Client: My target is Immunity protein 35 from Gammaproteobacteria: MIARHEAKEFVETEIANYPKPESDRYIILDEETIEKEWGWVFFYTSEKWHQTQELKYAVAGNAPLIVERSTGNIVVTGTAEPVENYIKEYECSQSKNA

The starting design is an 84-residue minibinder: PIHVKARKEGGFVVILIEHGEDTIFVPFRVSDLSEGGVYLLKDAVDMLQEVYGPLELVFEIDVDDPEIRKKLERIFELLEELNQ

Computed backbone of the complex, before any changes:
Amino acid sequence: MIARHEAKEFVETEIANYPKPESDRYIILDEETIEKEWGWVFFYTSEKWHQTQELKYAVAGNAPLIVERSTGNIVVTGTAEPVENYIKEYECSQSKNA
Amino acid sequence: PIHVKARKEGGFVVILIEHGEDTIFVPFRVSDLSEGGVYLLKDAVDMLQEVYGPLELVFEIDVDDPEIRKKLERIFELLEELNQ
């Protein structure tokens, strides 16, 4: 059982360890965060890309991260499909845990 | 040409899609490396081609792990097909 700000801190710690372009960092897009009864979906991107929109800073493959409200566990989604498909898959997996 | 280069960085494979001074940075978790990732790479190639026009792709895999290399070869083969 964690608060949103704690979940965001977990994601910040996680993405800080991801490979990133030289002299850049990842930031969380707070305005895009999806909140659900079971947790959150956080989106992140390159700070320089977000600030400049210049192609030389473009980053892809920054899959959204699910954080479970009860545990703080991070579940990585993907980028091959719309995020709603990954959310549906997660929600189905939760109902099958018996 | 657009250079599509892959290298391993810890638990990730980083794919760099480059033309001139522009580099699109695409990290994949090794555990998530699959054929589905090709669409993300295609989007990145499209971004460069919108600016520079149609360009050939040149692939370079700097990864020693044979399982990862095999997956990258399949992904790059599909990317080539989609780019035509």

How does it sit on the target?

Consultant: All the structures and outcomes here are computed, not measured. The binder's third strand lies along a target loop, with F25 making backbone hydrogen bonds to target A58 and A60. Binder E9, F12, V14 and F25 gather around target P19, while D22, I24, M47, L48 and V51 surround L55 on a target helix. Binder R29 forms a salt bridge with target E14 and a hydrogen bond with Y18.

Client: In the first trial, does V to I at position 14 give the target a stronger partner?

Consultant: No, an equivalent one is predicted. Either side chain reaches from the second strand to target P19, so the extra carbon seems to add little. The start remains our working design, the best so far.

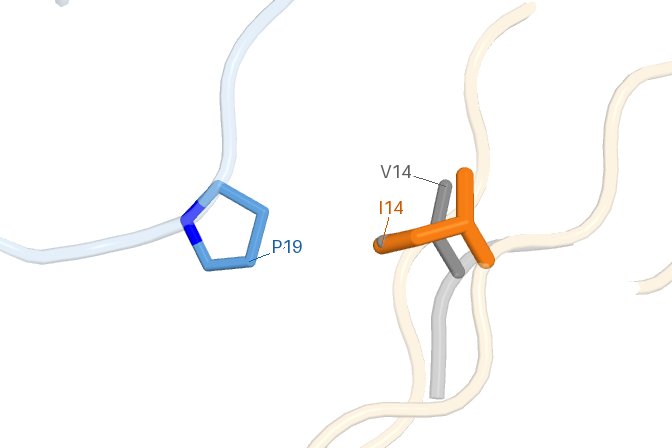
V to I at position 14 beside target P19, with the old side chain gray, the new one orange and the target blue. Each close-up shows one of several predicted models, with close polar atoms joined by dashes; only those that persist from model to model count as bonds in the text.

Client: True or false: G to N at position 36 leaves binding about equal?

Consultant: True, as modelled. Neither residue at this first-helix position keeps in touch with the target, and glycine stays.

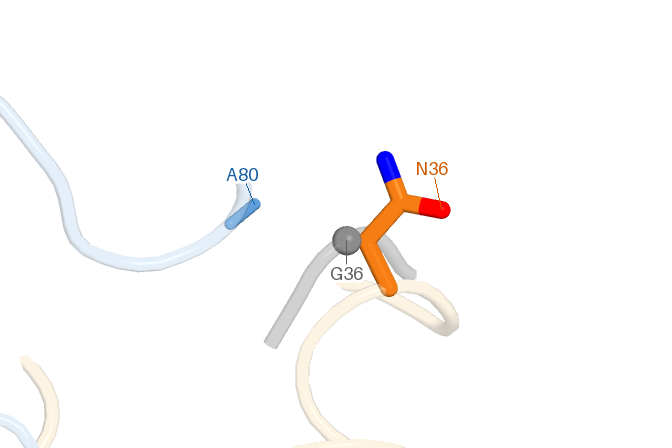
G to N at position 36, with target A80.

Client: What consequence does D to W at position 22, with T to Y at position 23, have?

Consultant: Predicted binding becomes weaker. On the third strand, D22 rests against target L55 and K56 and hydrogen-bonds to the K56 backbone, while T23 only grazes that area. The variant cannot be placed reliably. Losing that bond or adding bulk might hurt, but neither mutation can be singled out.

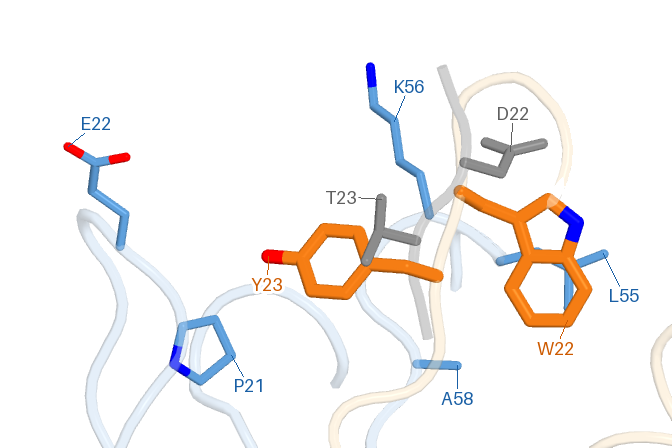
D to W at position 22 and T to Y at position 23, near target L55, K56 and A58.

Client: Would G to P at position 36 be a step backward?

Consultant: No, the prediction is more like standing still. Proline brushes target A80, and binder D22 stops resting against target K56, with no clear net effect. The mutation is not kept.

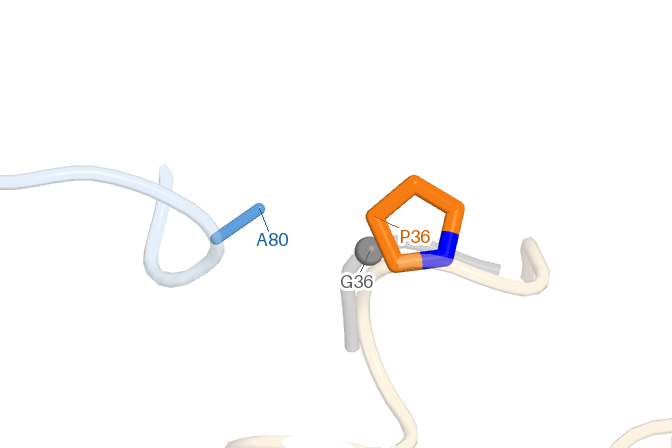
G to P at position 36, with target A80.

Client: Is binding lost with F to Y at position 25?

Consultant: Yes, computed binding declines. The phenylalanine lies against the target's P19, K20 and P21 loop. Tyrosine adds only a hydroxyl, but this variant has no dependable structure to show why it fares worse.

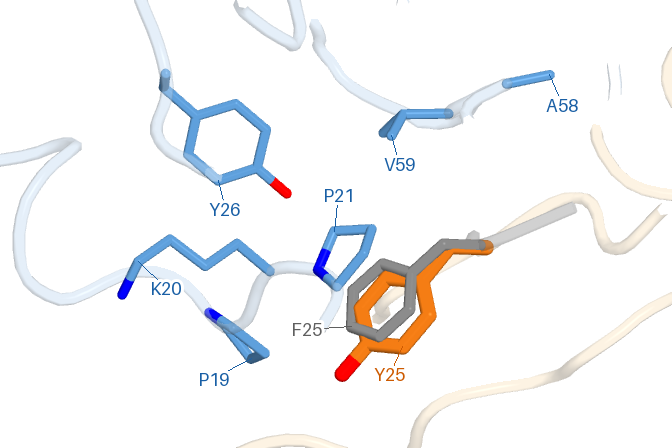
F to Y at position 25, near target P19, K20 and P21.

Client: Does F to V at position 12 outperform the working design?

Consultant: No, it is predicted to underperform by a wide margin. F12, on the second strand, covers target Y18 and P19. The variant's placement is uncertain, but valine is probably too short to replace an aromatic face against those rings.

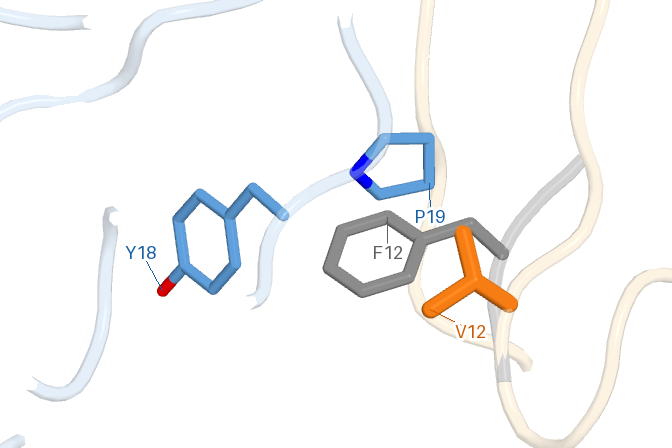
F to V at position 12, beside target Y18 and P19.

Client: Could you check whether D to M at position 22, with R to N at position 29, makes a stronger partner?

Consultant: A weaker one is expected. Methionine lacks the aspartate's polar tip near target K56, and asparagine lacks the charge for the salt bridge to target E14. Either could matter, though no trustworthy model shows the new contacts.

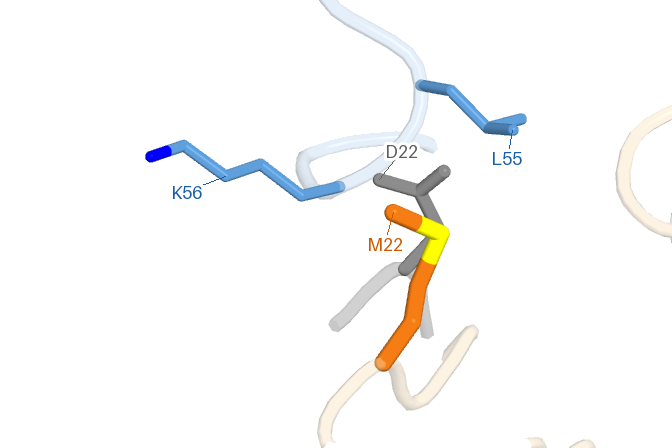
D to M at position 22, beside target L55 and K56.

Client: Claim: V to I at position 30 binds about as well as the working design. True or false?

Consultant: True, by prediction. This loop position makes no lasting target contact with either side chain, so valine stays.

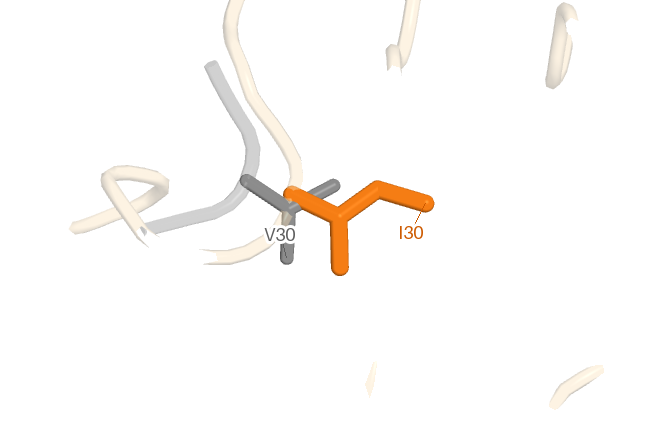
V to I at position 30, with no target residue near enough to draw.

Client: What does M to V at position 47 do to binding?

Consultant: Modelled binding is essentially unchanged. Both residues reach target L55 from the first helix, suggesting that a smaller hydrophobic group suffices. The working design is still the start.

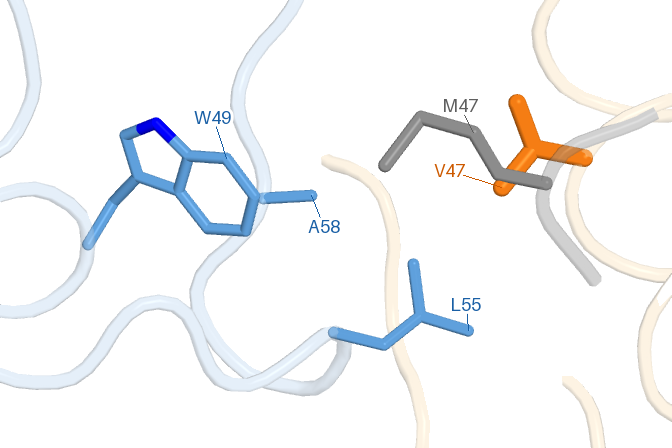
M to V at position 47, near target W49, L55 and A58.

Client: Would P to I at position 27, with G to N at position 37, set the binder back?

Consultant: No, it is a large predicted step forward, and both mutations enter the working design. P27 only skims the target, whereas I27 meets target G61 and forms a backbone hydrogen bond with A60. Proline has no backbone NH, so replacing it plausibly extends the third strand's pairing. N37, in the first helix, makes no steady contact, and binder R29 stops leaning on target Y18. This trial alone cannot divide the credit.

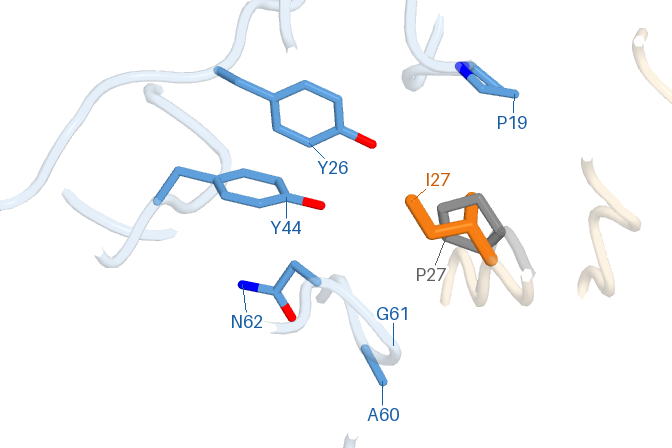
P to I at position 27, near target P19, A60 and G61.

Client: Does E to M at position 21 cost any binding?

Consultant: No, predicted binding is preserved. Either loop residue only grazes target K56, so the charge seems unimportant. Glutamate stays.

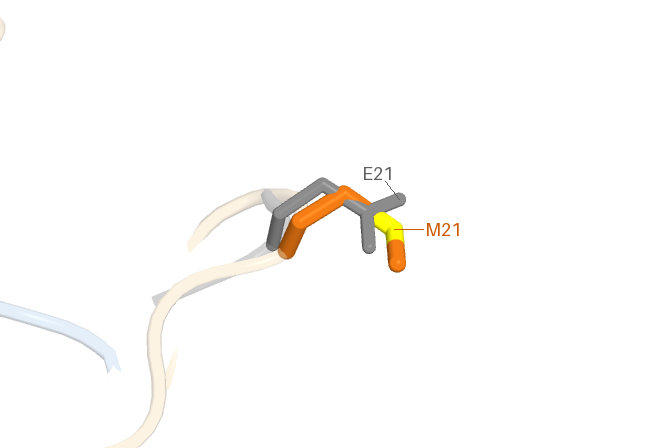
E to M at position 21, with no target residue near enough to draw.

Client: Does I to W at position 24 beat the working design?

Consultant: No, it underperforms in the predictions. I24 fits against target L55 and A58. Tryptophan also reaches V59 and A60, but binder M47 and L48 lose target L55, and D22 loses its hydrogen bond to target K56. The large ring seems to crowd out its neighbours.

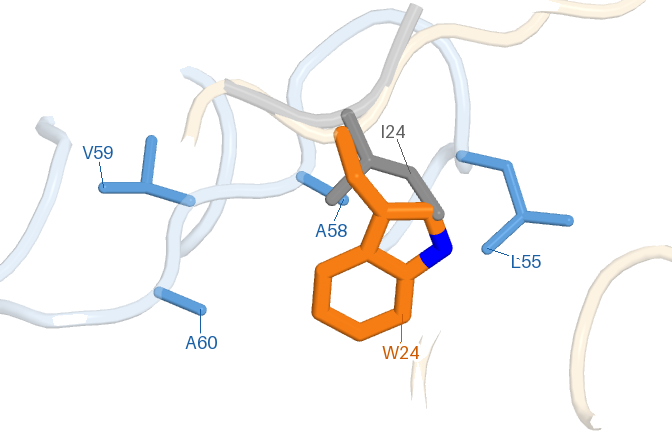
I to W at position 24, near target L55, A58, V59 and A60.

Client: Does L to K at position 40 give the target a stronger partner?

Consultant: Yes, a stronger one is predicted, and it becomes the working design. Leucine, on the first helix, touches target A60 and T79, while lysine keeps only T79. Elsewhere, binder F28 now meets target G61, N37 meets target A80, and D32 hydrogen-bonds to the A80 backbone. The flexible, polar-tipped lysine may let this region settle closer.

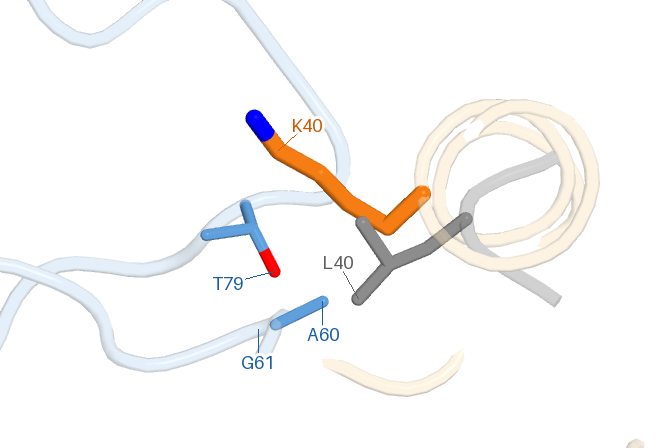
L to K at position 40, near target A60, G61 and T79.

Client: True or false: I to P at position 27 leaves binding about equal?

Consultant: False; the variant is computed to bind worse. The backbone hydrogen bond to target A60 disappears, leaving only glancing contacts. Because binder N37 remains, this trial shows that position 27 matters in itself.

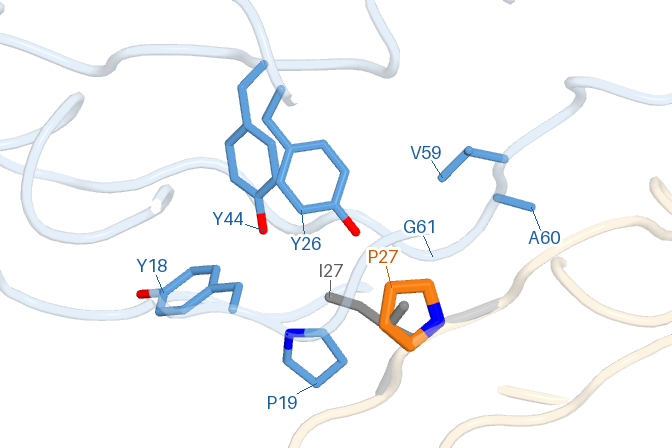
I to P at position 27, near target P19, A60 and G61.

Client: What follows from V to Y at position 26?

Consultant: Predicted binding becomes much weaker. Both third-strand residues touch target A60. With tyrosine, binder R29 regains its salt bridge to target E14, but F28 loses target G61, and D32 loses its hydrogen bonds to target A80 and Y86. The ring may wedge that side of the interface open.

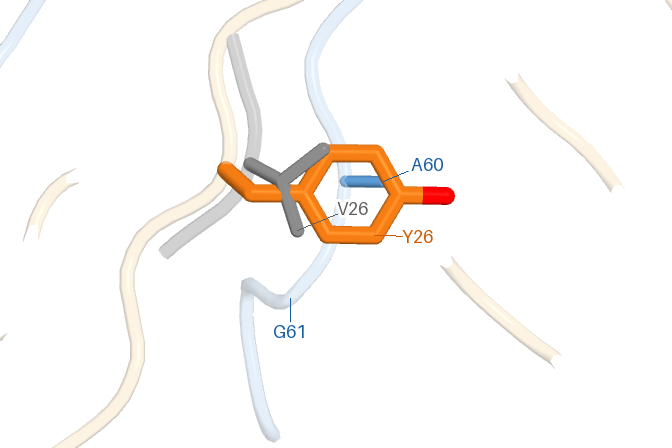
V to Y at position 26, beside target A60 and G61.

Client: Would I to L at position 27, with M to F at position 47, be a step backward?

Consultant: Yes, modelled binding worsens. Leucine keeps the backbone bond to target A60 and adds contact with Y18 and P19, while phenylalanine still meets target L55. These contacts do not explain the decline or identify the mutation responsible.

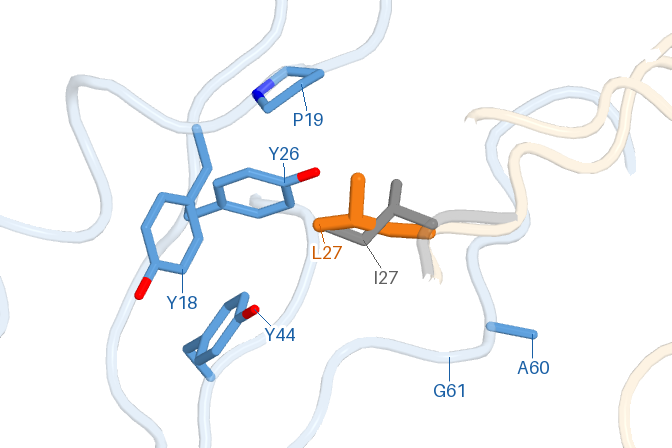
I to L at position 27, near target Y18, P19 and A60.

Client: Is binding lost with F to Y at position 25 in the present working design?

Consultant: No, this time it is predicted to hold. Tyrosine keeps the phenylalanine's contacts and adds a hydrogen bond to the target K20 backbone, without clear benefit. The intervening mutations may make the interface more tolerant. Phenylalanine stays.

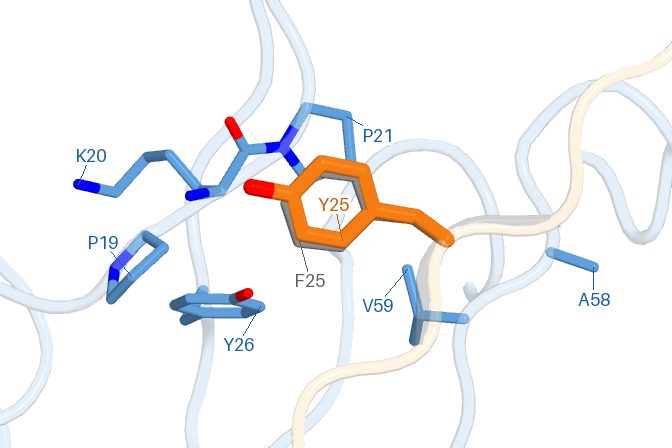
F to Y at position 25, beside target P19, K20 and P21.

Client: Does D to F at position 32 outperform the working design?

Consultant: Yes, it is predicted to, and it is kept. The loop aspartate touches target G78 and hydrogen-bonds to Y86 and the T79 and A80 backbone. Phenylalanine gives up those bonds and lies against target V76, T77, G78 and Y86. Burying a ring there probably costs less than stripping water from a charge.

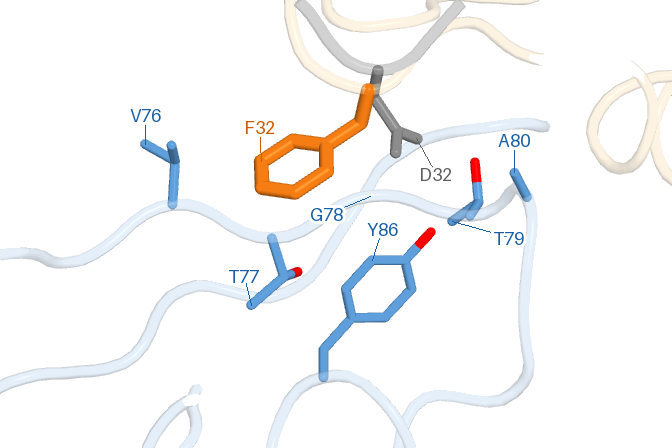
D to F at position 32, near target V76, T77, G78 and Y86.

Client: Which design ranks best overall?

Consultant: The one carrying I27, F32, N37 and K40, which is predicted to bind far better than the start: PIHVKARKEGGFVVILIEHGEDTIFVIFRVSFLSEGNVYKLKDAVDMLQEVYGPLELVFEIDVDDPEIRKKLERIFELLEELNQ

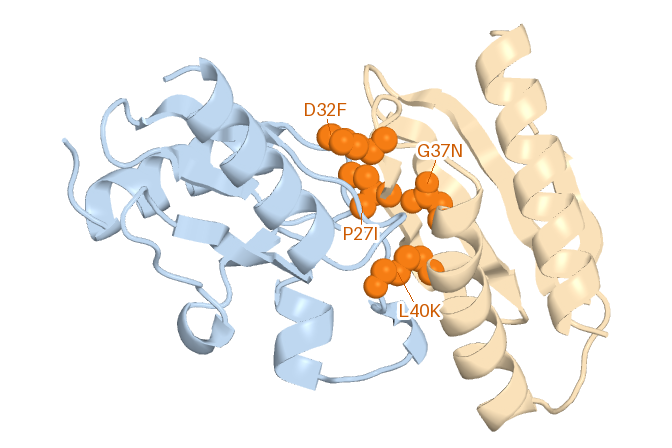
The final complex, with the target pale blue, the binder pale orange and side chains that differ from the start as orange spheres.

Client: So what does this target want from a binder?

Consultant: The predictions favor a strand whose backbone pairs with target A58 and A60 through binder positions 25 and 27, with isoleucine rather than proline at 27. They favor aromatic rings at binder 12 and 25 around target P19, and at 32 beside target V76 and Y86. Lysine is preferred over leucine at 40, and moderately sized hydrophobic residues suit the patch around target L55.

Binder D22 and R29 look worth keeping, though they change only in paired mutations, while the substitutions at 14, 21, 30 and 36 matter little. Above all, the predictions argue against shrinking F12 or putting bulky rings at 24 and 26, where they appear to disrupt contacts elsewhere.